# Reading a minibinder's interface with a rubrerythrin domain

The starting design was a helical minibinder of 66 residues, set against a rubrerythrin diiron-binding domain-containing protein from unclassified Acidobacteriota.

Target sequence: MAEIQSVLRPLEQFERLMHEIYNELADAFVEDAEAAGLFSRLAFEEDSHLRQVQFLRRLVRQNTAHFGNVEIDLDVLMREVEELERALEAARRFSLHEALVIAIQFEGGVAELHARQAIAKANPDVARTLGNLHAGDERHRNALIELASRRGFRTS

Starting binder: SSESEIRNLRNIVKFALRILEEKQKDGGGNEEQEEFVREIRERAKKAKSEDELFELIEEVLDFLDR

The two are predicted to dock like this:
């Protein structure tokens, strides 16, 4: 069992790193209007998710006793965050093919989803908000796969 | 897309107001807090953009920090 803040903190880091990675990719591929446009849109959407998690963290701080403990294996989430940190460090060096493979992998990762589901299960008051954030991940992944397909890149 | 994000942000506003109302019961509510809650609820219903809703959430959190 983990206190809700100990789960929300790495979840915020996940959203922030996704936002930063997409911004770096948009800049790195600025000469490719289609790719830069996609990465910029994804960065914008991840910023909204980041701000929503930040708001939830502030709300929890205002009334911590209202929120139940969460059943989760934080090591899995923390390892995904570490992978994102390494990807951010390398973001300006990726080829477009590498960038798409990495982005698709992160958008398809289950640790973030499981963290949101675990929080929502223990805290029904936030369940709708956290559950709805996942719906965008499928759309993101599909857009990345579609671009890779148009460019003839394998992504599996 | 942005419609689902707007719904999510409205839900966060509602959640923040519920926390404010719970603290109001503990400390004794006052007319200023009740008017603030009514105002924010009305603005959240009318809000059409994420930016408007982000502003509302910030206002509620600032009120809570007082």
């Amino acid at each position: 069992m983990a206190e809700i803040q100990s789960v929300l903190r790495p979840l915020e880091q996940f959203e922030r790193l996704m936002h930063e990675i997409y911004n770096e990719l948009a800049d790195a591929f600025v000469e490719d209007a289609e790719a830069a446009g996609l990465f910029s849109r994804l960065a914008f959407e991840e910023d909204s998710h980041l701000r929503q998690v930040q708001f939830l963290r502030r709300l929890v701080r205002q009334n911590t006793a209202h929120f139940g403990n969460v059943e989760i294996d934080l090591d899995v989430l923390m390892r995904e965050v570490e992978e994102l940190e390494r990807a951010l460090e390398a973001a300006r060096r990726f080829s477009l093919h590498e960038a798409l493979v990495i982005a698709i992998q992160f958008e398809g990762g289950v640790a973030e989803l499981h963290a949101r589901q675990a929080i929502a299960k223990a805290n029904p008051d936030v369940a709708r908000t956290l559950g709805n954030l996942h719906a965008g991940d499928e759309r993101h992944r599909n857009a990345l796969i579609e671009l890779a397909s148009r460019r003839g890149f394998r992504t599996s | 897309s942005s419609e689902s994000e707007i719904r999510n942000l409205r839900n966060i506003v509602k959640f923040a107001l519920r926390i404010l109302e719970e603290k109001q019961k503990d400390g004794g509510g006052n007319e200023e807090q009740e008017e603030f809650v009514r105002e924010i609820r009305e603005r959240a219903k009318k809000a059409k953009s994420e930016d408007e809703l982000f502003e509302l959430i910030e206002e509620v959190l600032d009120f809570l920090d007082r």

All structures were models, and computation rather than experiment decided whether an edit strengthened, weakened or preserved binding.

The binder lay on the target through its first and third helices. At one end, binder Glu5 hydrogen-bonded to target Ser48, His49 and Gln52. In the middle, binder Ile12, Phe15, Ala16, Ile19, Phe54, Ile57 and Leu61 covered a largely nonpolar patch around target Phe55, Leu56 and Leu59. At the other end, binder Glu22, Lys23 and Asp65 made hydrogen bonds around target Gln62 and Asn63.

Each step edited the incumbent, meaning the best design up to that point, and was compared with it.

## The polar ends

Step 1 changed glutamate 22 to lysine, lysine 23 to arginine and glutamate 50 to aspartate. Binder Glu22 had hydrogen-bonded to target Asn63, Lys23 to the side chain and backbone of target Gln62, and Glu50 to target Ser48. The modelled interaction got weaker, and the edits were dropped. Lys22 and Asp50 only grazed the target, while Arg23 kept a bond to the Gln62 side chain alone. The lost hydrogen bonds probably outweighed a new salt bridge between binder Asp65 and target Arg58.

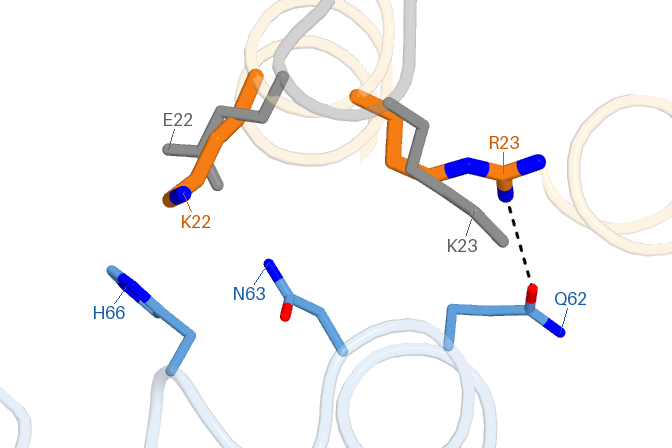
Lysine 23 to arginine and glutamate 22 to lysine beside target Gln62, Asn63 and His66, with old side chains gray, new ones orange and target residues blue. Each close-up shows one of several predicted models, with close polar atoms joined by dashes; a bond that most other predictions lack is treated as absent in the text.

Step 2 combined glutamate 5 to serine with alanine 16 to valine. Binder Glu5 had bonded to target Ser48, His49 and Gln52, and Ala16 had rested on target Leu59. The pair was predicted to be deleterious and was discarded. Val16 still met Leu59, but Ser5 scarcely reached Ser48. Serine was probably too short to take over the glutamate's network, although valine may have contributed to the loss.

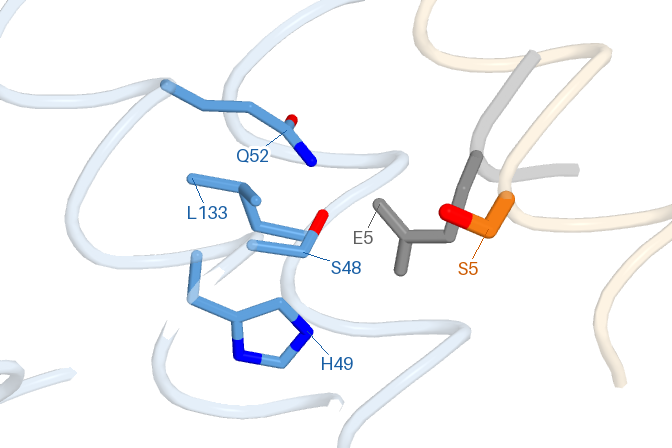
Glutamate 5 to serine, with target Ser48, His49, Gln52 and Leu133.

Step 3 changed glutamate 5 to tyrosine, alanine 16 to methionine and leucine 64 to tyrosine. The first two held the contacts just described, and binder Leu64 had leaned on target Gln62. These edits were expected to reduce affinity, so the incumbent stayed. Tyr5 bonded to target Ser48 and Gln52 but missed His49, Met16 lay on target Leu59, and Tyr64 covered Leu59 and Gln62. Despite all that contact, tyrosine may have been a poor substitute for a carboxylate, or the added bulk may have disturbed the fit.

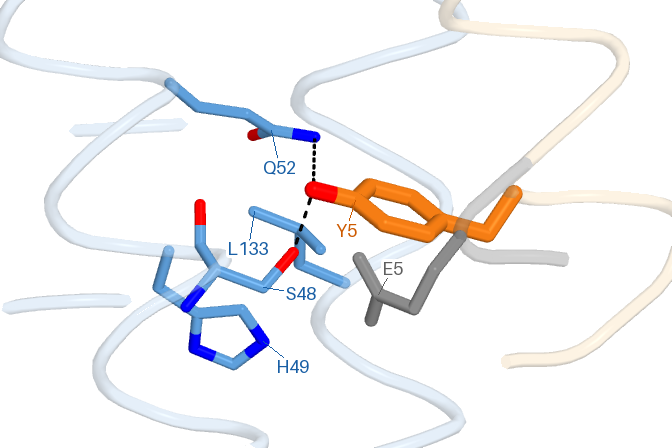
Glutamate 5 to tyrosine, with target Ser48, His49, Gln52 and Leu133.

## The central patch and its borders

Step 4 made a single edit, valine 60 to isoleucine, at a binder position with no lasting target contact. The modelled interaction got stronger, and Ile60 was carried forward. It made no steady contact either, but binder Asp65 gained a salt bridge to target Arg58. The extra carbon may have improved the binder's own packing and so the placement of its third helix; the contacts alone did not settle this.

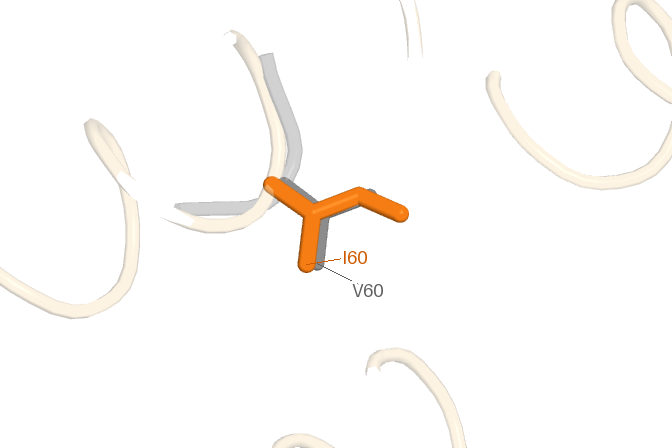
Valine 60 to isoleucine, with no target residue near enough to draw.

Step 5 changed phenylalanine 15 to tyrosine, glutamate 22 to serine and glutamate 58 to valine. Binder Phe15 had sat among target Leu56, Leu59, Phe67, Asp125 and Val126. Glu22 now only brushed target Asn63 and His66, while Glu58 touched target Phe55 and paired with Arg58. The set was predicted to be neutral and was not adopted. Tyr15 kept its neighbors except Phe67, Ser22 lost contact, and Val58 retained only Phe55. The salt bridge therefore seemed dispensable here, unless another edit compensated for it.

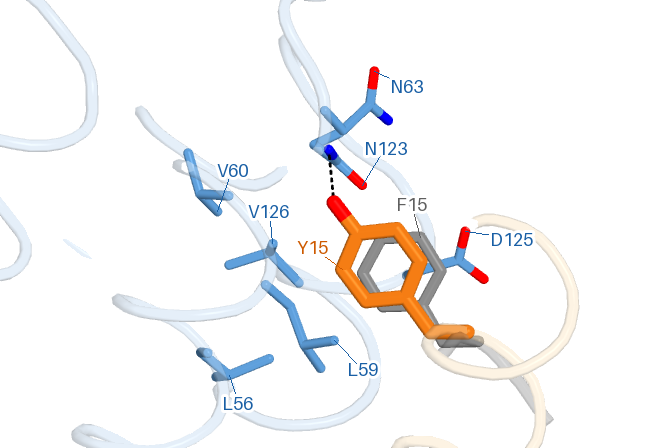
Phenylalanine 15 to tyrosine among target Leu56, Leu59, Val60, Asn63, Asn123, Asp125 and Val126.

Step 6 paired serine 1 to tyrosine with lysine 23 to asparagine. Binder Ser1 had grazed target Arg139, and Lys23 had bonded to target Gln62. Predicted affinity fell sharply, and neither edit was kept. Tyr1 remained marginal, while Asn23 hardly reached Gln62 or Asn63. The likelier culprit was the loss of lysine's long reach to the target backbone.

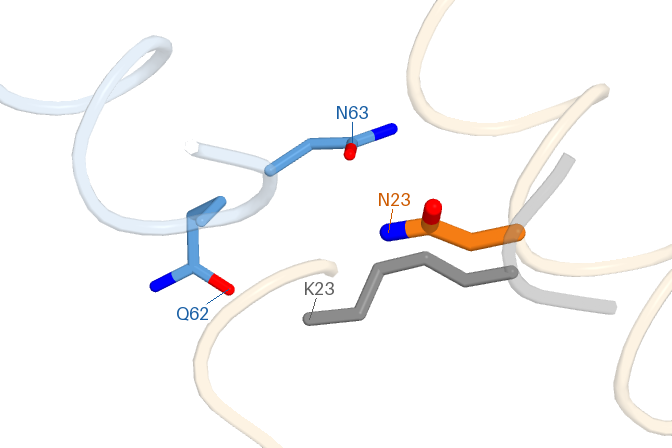
Lysine 23 to asparagine, beside target Gln62 and Asn63.

Step 7 changed alanine 16 to glutamate and isoleucine 19 to asparagine, both binder residues that had rested against target Leu59. This was predicted to be strongly deleterious and was rejected. The complex could not be modelled with confidence, so no new contacts could be read. Burying charged or polar groups against a leucine costs them their water without supplying a bonding partner, a plausible explanation.

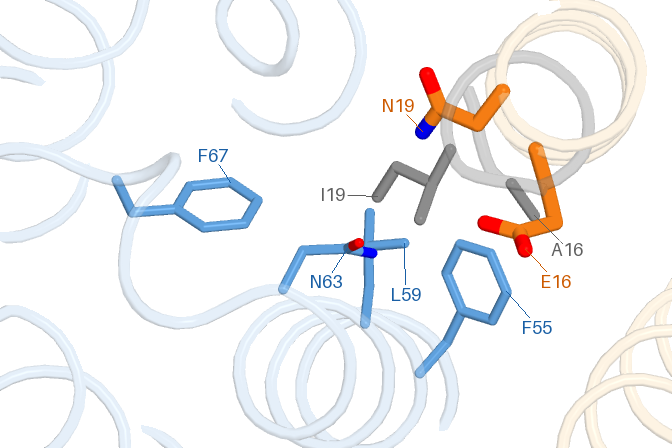
Alanine 16 to glutamate and isoleucine 19 to asparagine, with target Phe55, Leu59, Asn63 and Phe67.

Step 8 brought together glutamate 5 to leucine, asparagine 8 to serine and leucine 61 to aspartate. Binder Glu5 had its usual network, Asn8 had bonded to target Gln52 and Asn132, and Leu61 had covered target Phe55, Arg58 and Leu59. The modelled interaction got much weaker, leaving the incumbent in place. Leu5 merely touched Ser48, and Ser8 lost the hydrogen bond to Asn132. Asp61 formed a salt bridge with Arg58 but left Phe55 and Leu59. That bridge apparently could not repay the lost hydrogen bonds and nonpolar cover.

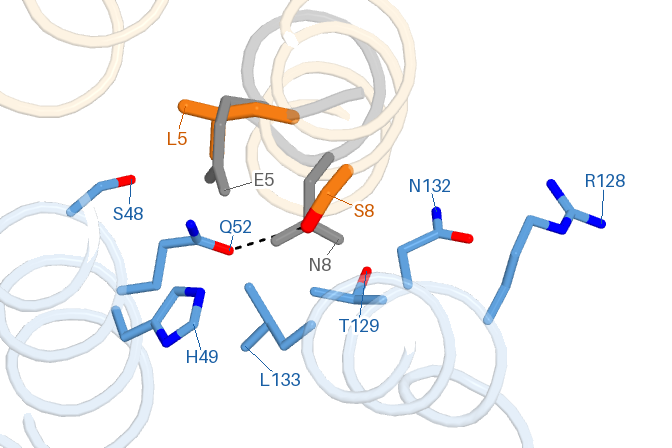
Asparagine 8 to serine and glutamate 5 to leucine, with target Ser48, His49, Gln52, Arg128, Thr129, Asn132 and Leu133.

Step 9 changed glutamate 5 to methionine, arginine 18 to phenylalanine and glutamate 58 to phenylalanine. Besides the Glu5 network, the old residues had supplied salt bridges from binder Arg18 to target Asp125 and from binder Glu58 to target Arg58. The edits were expected to reduce affinity greatly and were abandoned. No reliable bound arrangement emerged. Replacing so many charged groups with hydrophobic ones may have removed the pairings that oriented the binder.

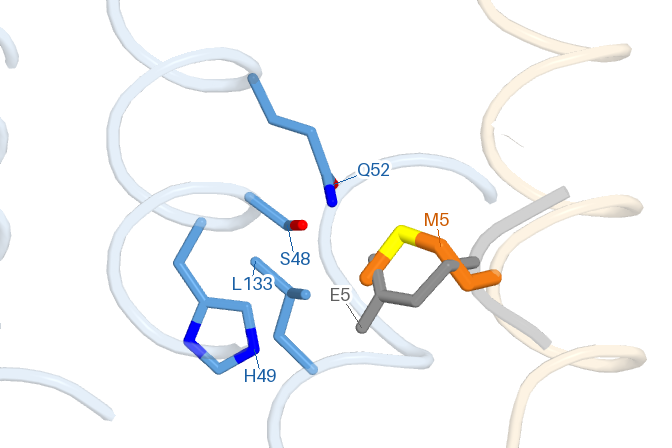
Glutamate 5 to methionine, with target Ser48, His49, Gln52 and Leu133.

## Around target Arg51, Phe55 and Arg58

Step 10 changed lysine 14 to glutamate, isoleucine 57 to leucine and aspartate 65 to lysine. Binder Lys14 had no steady contact, Ile57 had touched target Phe55, and Asp65 had bonded to target Arg58 and Gln62. The combination was predicted to be beneficial and became the incumbent. Glu14 stayed clear of the target, Leu57 kept Phe55, and Lys65 only skimmed Gln62. Elsewhere, binder Ala16 reached Phe55, Lys23 bonded to target Asn63, and Asp51 paired with target Arg51. A small resettling of the helices may have outweighed the lost bonds, but no single edit could be credited.

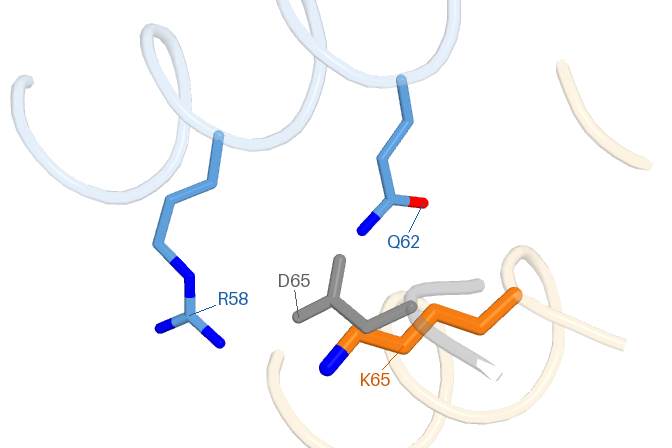
Aspartate 65 to lysine, beside target Arg58 and Gln62.

Step 11 joined leucine 9 to methionine with aspartate 51 to alanine. Binder Leu9 had lain against target Gln52, and Asp51 had formed the salt bridge to target Arg51. A large loss of affinity was predicted, and both edits were set aside. Met9 still met Gln52, whereas Ala51 had no lasting contact. The missing charge pair was the most visible explanation, though the more flexible methionine could have shared the blame.

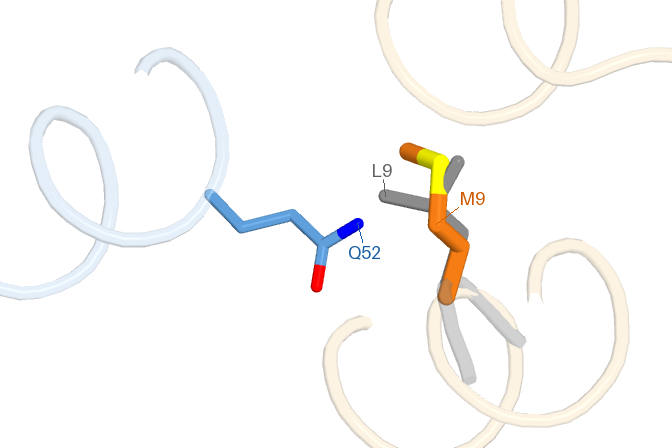
Leucine 9 to methionine, against target Gln52.

Step 12 changed asparagine 11 to valine and leucine 61 to isoleucine. Binder Asn11 had barely met target Asn132, and Leu61 had covered target Phe55, Arg58 and Leu59. The modelled interaction grew stronger, and both edits were retained. Val11 now rested against target Arg128, while Ile61 held Phe55 and Arg58. An arginine's stem offers nonpolar surface, so valine may have turned a nearly idle position into a useful one.

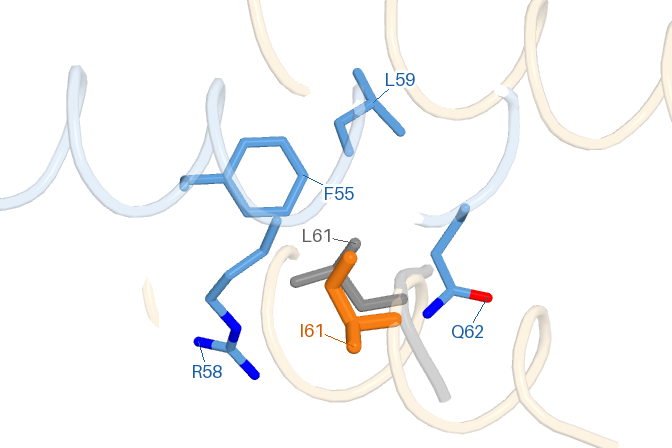
Leucine 61 to isoleucine, with target Phe55, Arg58, Leu59 and Gln62.

Step 13 changed phenylalanine 54 to leucine and glutamate 58 to leucine. Binder Phe54 had lain across target Arg51 and Gln52, and Glu58 had paired with target Arg58. The result was predicted to be severely deleterious, and the incumbent stood. The model gave no trustworthy placement. Since valine at position 58 had been tolerated in step 5, suspicion fell on the loss of the broad aromatic ring, although the surrounding sequence had changed since then.

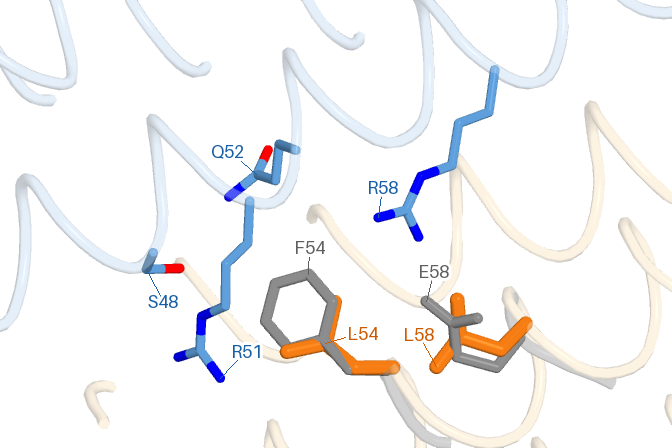
Phenylalanine 54 to leucine and glutamate 58 to leucine, with target Ser48, Arg51, Gln52 and Arg58.

## Around target Leu56, Leu59 and Asn63

Step 14 combined isoleucine 12 to leucine with leucine 64 to glutamine. Binder Ile12 had touched target Gln52, Phe55 and Thr129, and Leu64 had leaned on target Gln62. These edits were expected to enhance affinity and were carried forward. Leu12 exchanged Thr129 for target Leu56, and Gln64 bonded to Gln62 and Asn63. Binder Ser4 also gained a hydrogen bond to target Arg139, and Ile19 reached target Phe67. Leucine's different branching may have suited the central patch, though the new hydrogen bonds could also have helped.

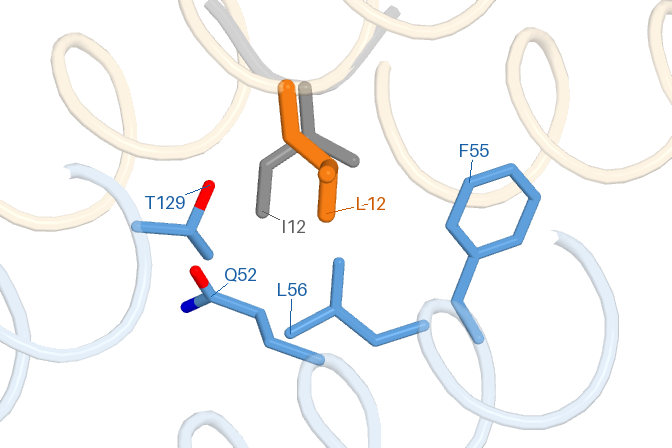
Isoleucine 12 to leucine, with target Gln52, Phe55, Leu56 and Thr129.

Step 15 changed isoleucine 19 to leucine and glutamate 50 to glutamine. Binder Ile19 had nestled among target Leu59, Asn63, His66 and Phe67, and Glu50 had bonded to target Ser48. Predicted affinity was essentially unchanged, so the incumbent remained. Leu19 kept the same neighbors, and Gln50 moved onto target Phe44. The backbone of binder Ser1 gained a bond to target Glu45, while Lys23 and Gln64 lost bonds to Asn63 and Gln62, respectively. Gains and losses seemed to cancel.

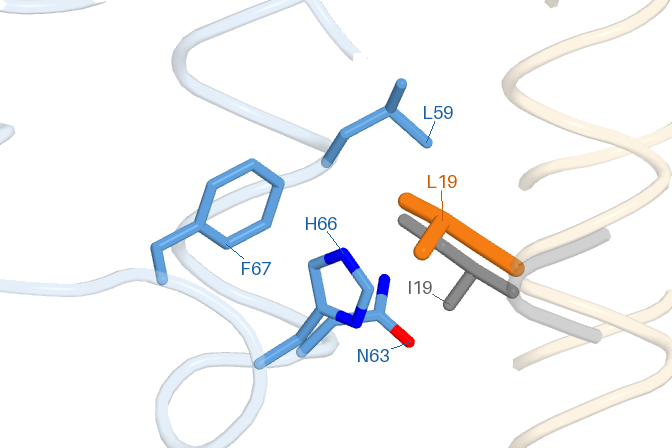
Isoleucine 19 to leucine among target Leu59, Asn63, His66 and Phe67.

Step 16 changed phenylalanine 15 to leucine, glutamate 50 to glutamine and glutamine 64 to methionine. Binder Phe15 had touched target Leu59, Phe67, Asp125 and Val126; Glu50 had bonded to target Ser48, and Gln64 to target Gln62 and Asn63. The set was predicted to be beneficial and replaced the incumbent. Leu15 kept all but Phe67, Gln50 again met Phe44, and Met64 settled on Leu59. Since Gln50 had appeared in a neutral step, the gain more plausibly came from Leu15 or Met64 fitting around Leu59.

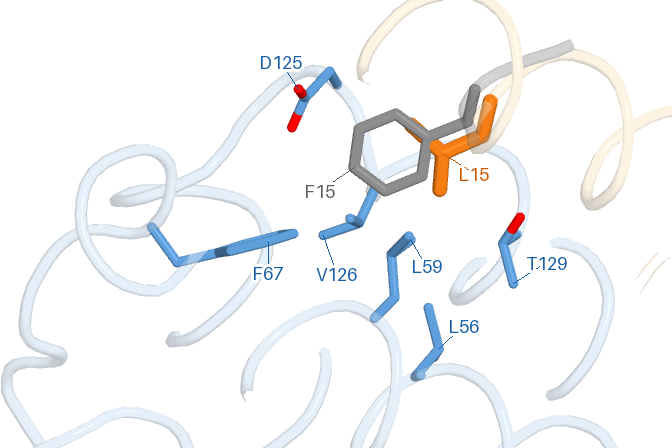
Phenylalanine 15 to leucine, with target Leu56, Leu59, Phe67, Asp125, Val126 and Thr129.

Step 17 changed isoleucine 19 to leucine, glycine 29 to leucine and methionine 64 to glutamine. Binder Ile19 had the same neighbors as before, Gly29 sat in a loop without steady target contact, and Met64 had covered target Leu59. The modelled interaction got weaker, and the edits were discarded. Leu19 preserved its contacts, Leu29 made no lasting ones, and Gln64 bonded to target Asn63 but left Leu59. Losing that cover may have mattered, as may removing a flexible glycine from the loop.

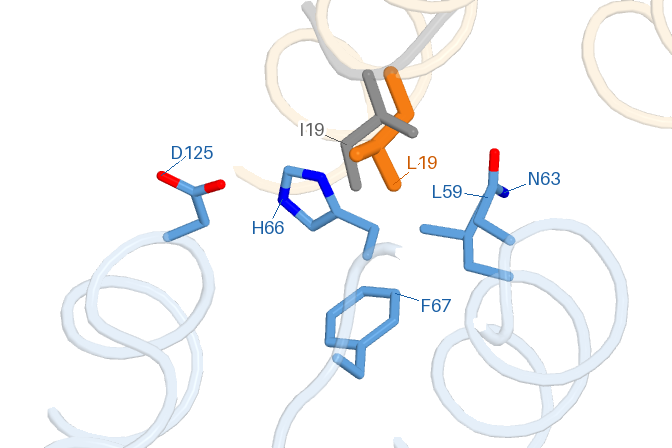
Isoleucine 19 to leucine, with target Leu59, Asn63, His66, Phe67 and Asp125.

## What this target wants from a binder

The best design came from step 16 and carried the edits of steps 4, 10, 12, 14 and 16. Its interface was modelled with confidence, and it was predicted to bind far more strongly than the start.

Final binder: SSESEIRNLRVLVELALRILEEKQKDGGGNEEQEEFVREIRERAKKAKSQDELFELLEEIIDFMKR

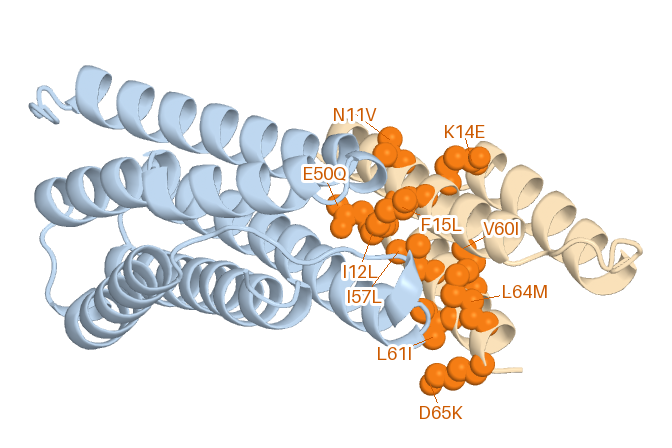
The whole final complex, with the target pale blue, the binder pale orange and side chains that differ from the start as orange spheres.

The predictions favored a nonpolar center over target Phe55, Leu56 and Leu59, built from binder Leu12, Leu15, Ala16, Ile19, Leu57, Ile61 and Met64. Apart from the small alanine, these were medium-sized, nonaromatic side chains. Beside them, binder Phe54 laid an aromatic face on target Arg51 and Gln52, Val11 met target Arg128, and Ile60 appeared to help indirectly.

Around that center, the predictions favored polar side chains with the right reach and charge: binder Glu5 for target Ser48, His49, Gln52 and Arg139, Asn8 for target Asn132, Lys23 for target Gln62 and Asn63, and Asp51 for target Arg51. Every step that replaced Glu5 or Lys23 lowered predicted affinity, whereas salt bridges to target Arg58 seemed more negotiable.

The models argued against polar or charged residues at binder positions 16, 19 and 61, against shortening Lys23, and against giving up the Phe54 ring or the Asp51 charge. Because these edits all came in groups, each preference remained an inference about its position.